The target is a GlxA-family transcriptional regulator with an amidase domain, from Sphingomonadales; the sequence may cover just one of its domains.

Target: MLGNLSEPLHVAELARMCRLSPAYFVRAFANTVGVAPYAWFLGRRVARAQFLLANSELPLAQIALDCGFSDQAHFTNAFGKAVGTTPARWRKHAERS

Starting antibody Fv, numbered sequentially along each chain: VH: QVQLQESGPGLVKPSQTLSLTCTVSGGSITSSNYLWSWIRQPPGKGLEWIGVINYSGRTLYSPSLKSRVSISWDTSKNQFSLKLSSVTPADTAVYYCARLGLLTPSYIFDYWGQGTMVTVSS VL: QSALTQPPSVSGTPGQSVTISCAGANNDMDDGSYVSWYQQLPGTAPKLMIYKDNKRASGIPDRFSGSKSGNTASLTISGLQAEDEADYYCASEGRDLAYVFGTGTKLTVL

Here is the predicted structure of the unmutated complex.
């Protein structure tokens, strides 16, 4: 379960735990991981959404909430940018596989 | 049998905060099977979804209202509440609370409160 | 995301069949989403009639039927009766909203 990755404050919290300023943490993370922390966490949320879409009958609103989105339009947009289609249409095609 | 009942002031002045509470009986608002929603209907007009709160207290809101709306709960009283700030006469409506099933039978509102009329006027 | 589009009104006489249409904007319903239908009598909360496109809720007479093809859903009321006079709303899971209602249709029984 990826529940702890769903919180939008993970970057500031992680910076504080590492005793770094948020700005310095963002630069250090990007240099090490290859993407900014926000982009990395967003990618993990979308991957969790794809798993739930393929492995459950949960409605989109509940999947968005489970993946840490507080705005379903943001969920749909982020999913579309990462995956190339809407969550509903992606689920429909995944069922055909 | 689950029952929902809206309560709160029927008259609110412009620029104030509209505040309503839904009391749920016959079922728990923390059940993982359901979401809890506010829906409104301006006089003579259609139904407008406002937002939901789920069994873990997480919320989603209509984008058109997101900047002014807050849904919260009090699990010890089995109640969930709506706050809508900076109201105008356009927010005059019947406000319903309702239960939204998650899995069976396909994401529908199966229980509604009777509705409460809220008028926004000087 | 826009409301689902319904005709503002339909009418019929007792015994006739009437059909109320419901369509998504920008093909919003052509994605495998299920459609439900609600009846609202004057002064009351909506009541579930149809779910999963074509399943009747408990206690709903079989003269109420639903269908969906592509981006369009339909509610058909056969054997129209005076008590069927009400507002009818379709609804579905939203792309950007947790739940999307149709614009509503007033059914008048002449």

All structures and binding changes described here are computational predictions, not experimental observations.

## Round 1

Heavy Y55N + heavy Y61S + light A98S is predicted to bind far worse than the starting design, our first template. In the template, heavy Y55 in CDR-H2 lies against target Q62 and hydrogen-bonds to it, while the backbone of light A98 bonds to target Q72. Heavy Y61 makes no stable contact. The variant cannot be placed reliably on the target, so its contacts offer no explanation.

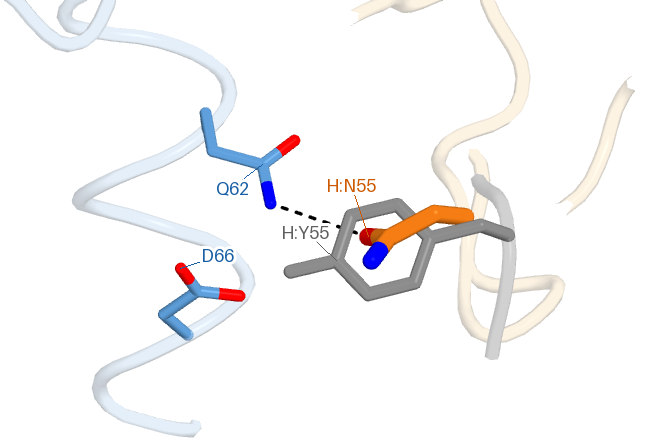
Heavy Y55N near target Q62 and D66, with the old side chain gray, the new one orange and target residues blue. These views use one predicted model apiece and draw its polar contacts as dashes; a bond that most other predictions lack is treated as absent in the text.

## Round 2

With heavy Y61D + heavy L103R + light G94S, computed binding goes down sharply. Heavy L103 in CDR-H3 rests on target loop residues E57 and L58, and the backbone of light G94 bonds to target Q72. An arginine might seem a good partner for E57, but no dependable pose emerges to show such a pairing.

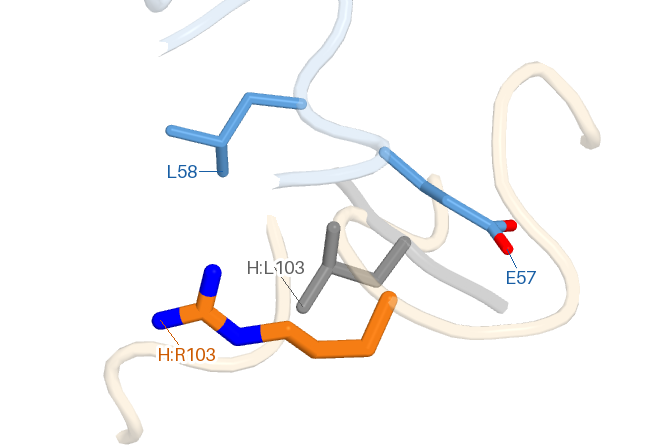
Heavy L103R beside target E57 and L58.

## Round 3

Heavy L102T + light D31N + light L97F is predicted to be very damaging. Heavy L102 covers target P59 and Q62, light D31 touches target A88, and light L97 makes a backbone hydrogen bond to target Q72. The mutations shrink a hydrophobic side chain, remove a charge and add a ring. With the resulting pose uncertain, we cannot separate their effects.

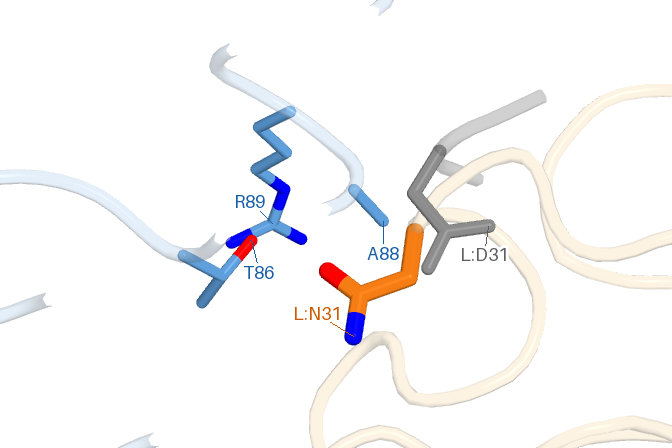
Light D31N near target T86, A88 and R89, with the variant laid onto the earlier design's pose.

## Round 4

Heavy L102V + heavy Y107G is predicted to bind better. Both CDR-H3 side chains shrink: the valine keeps target P59 but loses Q62, and the glycine only grazes P59, where the tyrosine had rested.

Elsewhere, heavy S106 gains a hydrogen bond to the backbone of target E57, heavy N54 gains one to Q62, and light D31 reaches R89. Light G94, R95 and L97 lose their backbone bonds to target Q72. Removing bulk may let the binder settle differently, though neither mutation is tested alone. This pair is carried forward in the new template.

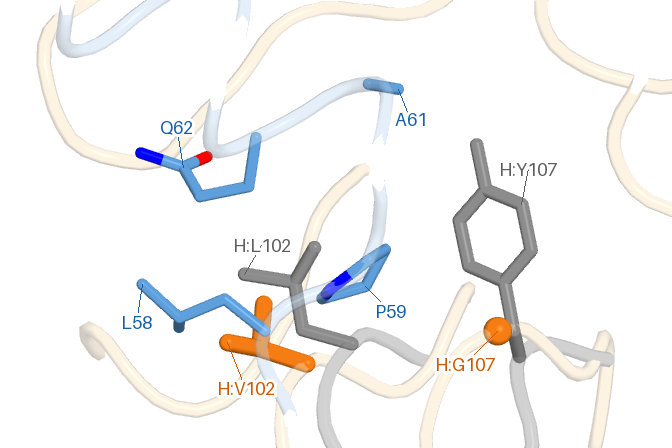
Heavy L102V + heavy Y107G with target L58, P59, A61 and Q62.

## Round 5

Predicted binding is much weaker with heavy L60F + heavy G107D. Heavy L60 in CDR-H2 sits among target A61, L65, S70 and D71, where a phenyl ring may be too bulky. The aspartate puts a charge at a position bordering nonpolar target P59. Both explanations are tentative, since the variant has no trustworthy pose.

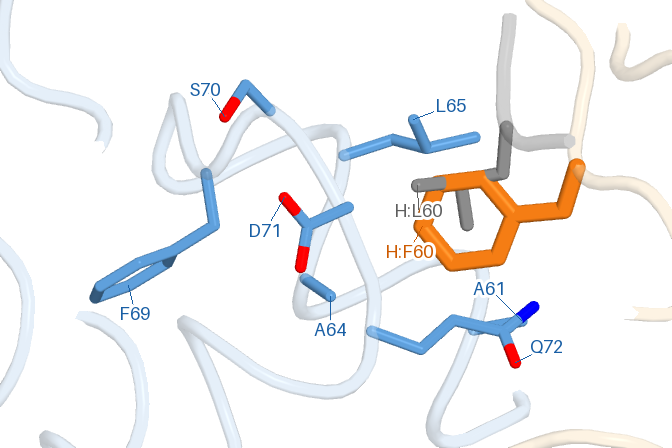
Heavy L60F among target A61, A64, L65, F69, S70, D71 and Q72.

## Round 6

Heavy L103T + light A57P lowers computed binding. The shorter, more polar threonine gives up the leucine's contact with target E57 and L58, while light position 57 has no steady contact either way. Heavy L35 gains target Q62, but light R95 no longer rests on T76. Lost hydrophobic cover is a plausible cause, although proline could also affect CDR-L2.

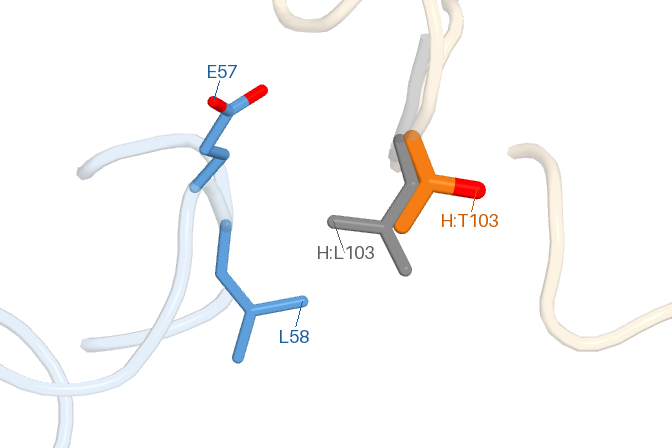
Heavy L103T next to target E57 and L58.

## Round 7

Heavy L100T + heavy L103T + heavy I108A is predicted to bind worse. Again the threonine at heavy 103 lets go of target E57 and L58. The other mutated positions make no stable target contact, yet heavy V102 loses target P59, suggesting a shift in CDR-H3. New contacts from heavy L35 to target Q62 and heavy R58 to the S6 backbone apparently do not compensate.

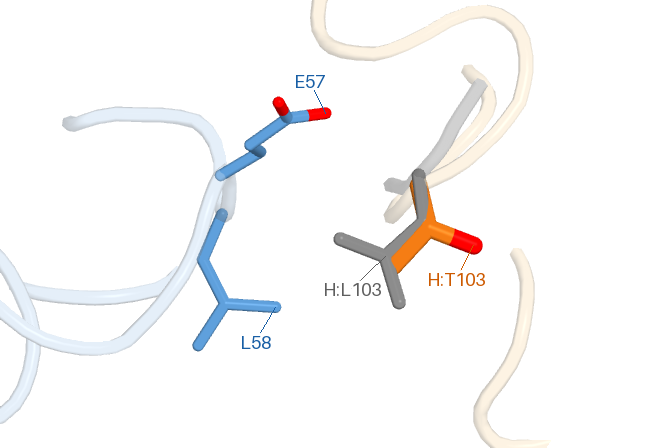
Heavy L103T alongside target E57 and L58.

## Round 8

For heavy I108A + light M29I + light Y99F, computed binding falls steeply. Light 99 touches target A61 with or without its hydroxyl, and the other two positions make no lasting target contact. Heavy V102 again loses target P59, but that hardly explains so large a drop. The mutated side chains may help support the binder's own loops.

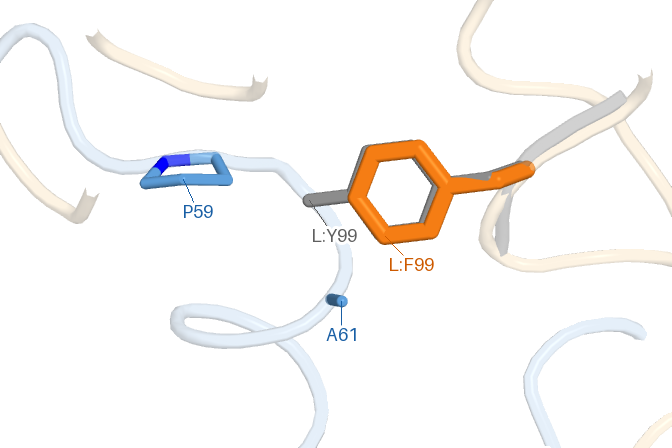
Light Y99F near target P59 and A61.

## Round 9

Heavy L35V + heavy R58F + light G94V is predicted to be strongly damaging. Heavy R58 hydrogen-bonds to target S6 and the backbone of L65, and also leans on L65. A phenylalanine side chain cannot make those bonds. Heavy L35 and light G94 only brush target Q62 and Q72, respectively, but valine at either could alter loop shape. The variant's placement is too uncertain to decide among these causes.

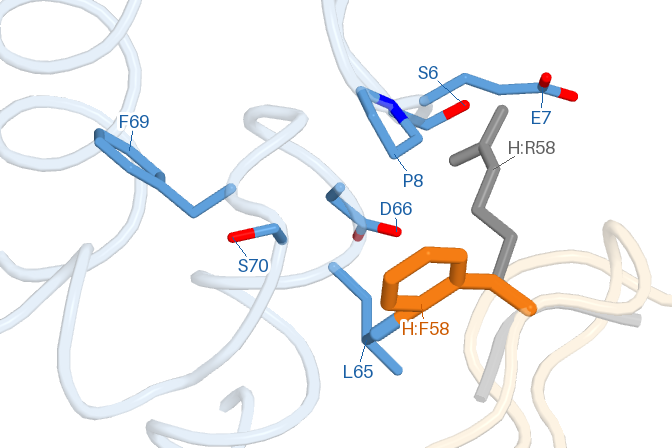
Heavy R58F with target S6, E7, P8, L65, D66, F69 and S70.

## Round 10

Heavy R58K + heavy L103M + light D30Y gives far weaker predicted binding. Lysine keeps the charge at heavy 58 but lacks arginine's broad hydrogen-bonding group, and methionine offers a more flexible chain to target E57 and L58. Light D30, whose backbone bonds to target R89, loses its negative charge near that arginine. No credible pose is available to show which change matters.

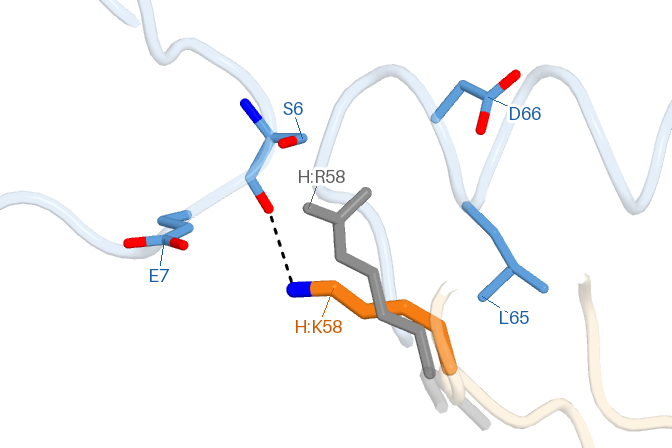
Heavy R58K near target S6, E7, L65 and D66.

## Round 11

Computed binding drops a long way with heavy L60R + heavy G101K + heavy V102G. A long, charged side chain replaces the leucine against target A61 and L65. Near target P59, heavy 101 gains a charge and heavy 102 loses its side chain. Both nonpolar patches probably suit these changes poorly, but the variant's pose is unresolved.

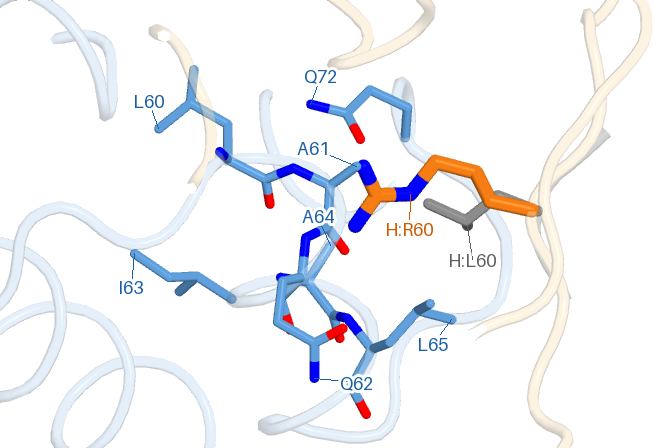
Heavy L60R with target L60, A61, Q62, I63, A64, L65 and Q72, the variant being laid onto the earlier design's pose.

## Round 12

Heavy V102L + heavy I108G + light L97T is predicted to be advantageous. The restored leucine spans target P59 and Q62 again. Heavy 108 still has no steady target contact, and light 97 still just skims target Q72.

In CDR-L1, light D30 gains a hydrogen bond to target T86 and nestles against T86 and A88. Lost are heavy N54's bond to target Q62 and the close contacts of heavy R58 with L65 and light D31 with R89. The gain may come from the leucine's reach, from loop adjustment, or from both. All three mutations enter the template.

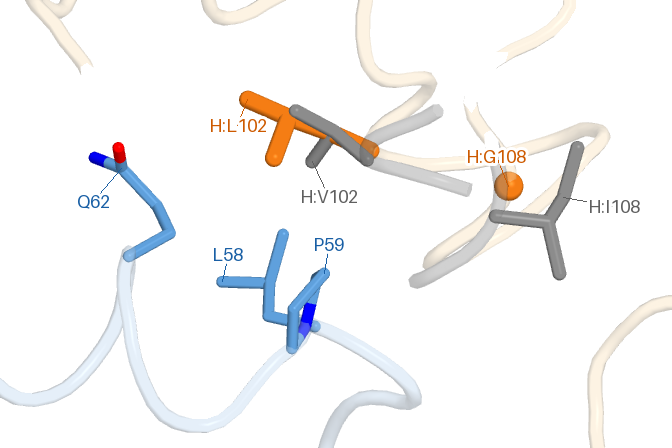
Heavy V102L + heavy I108G with target L58, P59 and Q62.

## Round 13

Light S33G + light D96K + light T97L is predicted to bind much worse. Light 96 stays against target A73 despite its reversed charge, and light 97 remains marginal at Q72. Light 33 loses its faint contact with target R91, and neighboring light G32 loses its backbone bond to R91. A looser CDR-L1 could contribute, as could added positive charge near the target's arginine-rich helix.

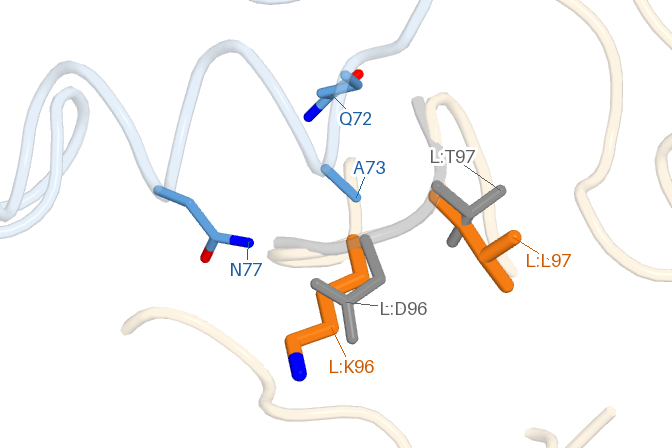
Light D96K + light T97L near target Q72, A73 and N77.

## Round 14

With heavy S106I + light D96M + light A98H, predicted binding is far weaker. The isoleucine trades serine's hydrogen bond to the target E57 backbone for close contact with E57 and P59. The methionine keeps target A73, the histidine bonds to Q72, and light Y34 gains contacts with E57. These added contacts do not explain the decline; losing the serine hydroxyl or the aspartate's charge may outweigh them.

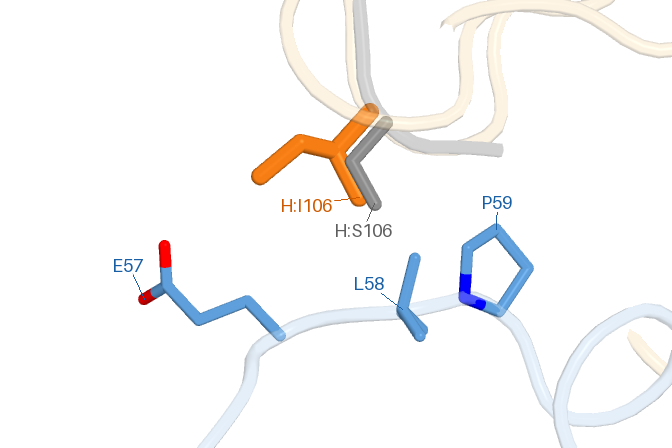
Heavy S106I beside target E57, L58 and P59.

## Round 15

Heavy Y55A + heavy G101A + light K52H is predicted to be tolerated, with binding about unchanged. Heavy 55 loses its hydrogen bonds to target Q62 and D66, while heavy 101 stays at the edge of P59. Light 52 still touches target E57 but loses the salt bridge. Light K55 forms one instead and light Y34 also meets E57, which may compensate. The tyrosine at heavy 55 thus looks dispensable in this combination. The template is unchanged.

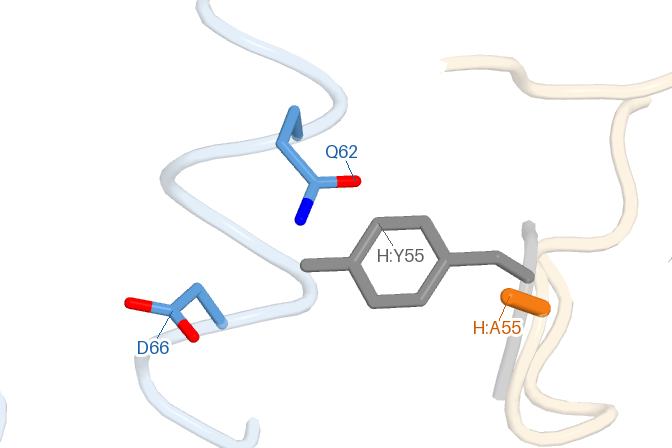
Heavy Y55A near target Q62 and D66.

## Round 16

Heavy G107K + light D30T + light D96Q sends computed binding down sharply. The threonine loses light D30's salt bridge to target R89 and its hold on T86 and A88. The lysine finds no stable partner, and the glutamine stays on target A73.

Heavy S106 and light K52 lose contacts with target E57, and light G32 loses its bond to R91, although heavy N54 regains Q62. Every mutation makes the binder more positive, which probably suits this basic part of the target poorly.

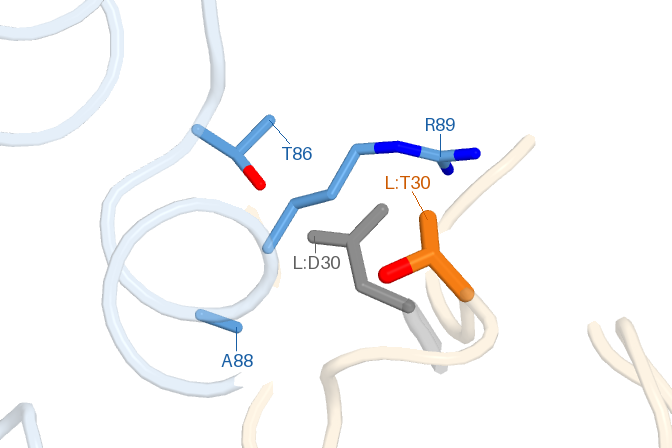
Light D30T with target T86, A88 and R89.

## Round 17

Light G32R + light A98M is predicted to be highly damaging. The backbone bond from light 32 moves from target R91 to K92. Light D30 leaves target T86 and A88 and pairs with K92, while light D31 takes over T86. The methionine adds contact with target A61 and a backbone bond to Q72. Replacing glycine with a large, positive residue may push CDR-L1 into a less favorable position, though the methionine could share the blame.

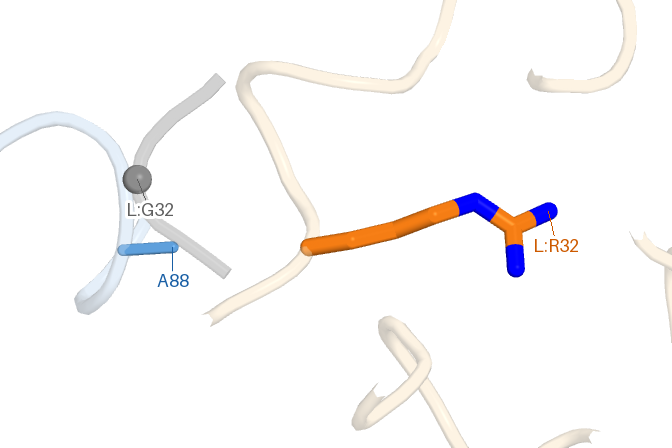
Light G32R near target A88, with the old binder laid onto the new pose.

## What the predictions favor

The best design is the template from round 12: VH: QVQLQESGPGLVKPSQTLSLTCTVSGGSITSSNYLWSWIRQPPGKGLEWIGVINYSGRTLYSPSLKSRVSISWDTSKNQFSLKLSSVTPADTAVYYCARLGLLTPSGGFDYWGQGTMVTVSS VL: QSALTQPPSVSGTPGQSVTISCAGANNDMDDGSYVSWYQQLPGTAPKLMIYKDNKRASGIPDRFSGSKSGNTASLTISGLQAEDEADYYCASEGRDTAYVFGTGTKLTVL

It differs from the start by heavy Y107G + heavy I108G + light L97T, with heavy 102 back to leucine. It is predicted to bind far better than the start, although its modelled interface is only moderately certain.

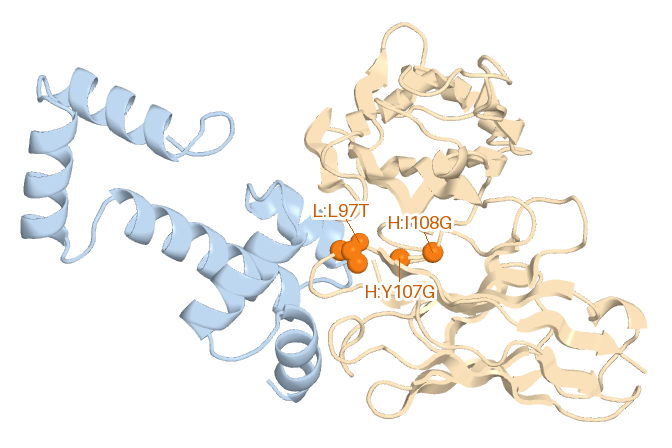
The final complex, with the target pale blue, the binder pale orange and side chains that differ from the start as orange spheres.

Because mutations always come in groups, the preferences at single positions are inferences. The predictions favor medium-sized aliphatic side chains at the nonpolar contacts: leucine at heavy 60 against target A61 and L65, and leucine or valine at heavy 102 over P59. Leucine also looks preferable at heavy 103, though it is not among the final contacts. Nearby, they favor glycine at heavy 107 and 108, and serine at heavy 106 for the target E57 backbone.

The target's basic helix appears to want acidic partners. Light D30 and D31 pair with target R89, light E93 pairs with R91, and light G32 bonds to R91 through its backbone. Light D96, against target A73, also seems worth keeping. Positive groups belong opposite the target's acids, with heavy K66 at D71 and a light-chain lysine at E57, while heavy R58 bonds to the target L65 backbone.

The predictions argue against combinations that put bulk or charge at heavy 60 or 107, replace heavy R58 or light G32, or strip acids from the light-chain loops. They also show that additional contacts alone need not improve computed binding.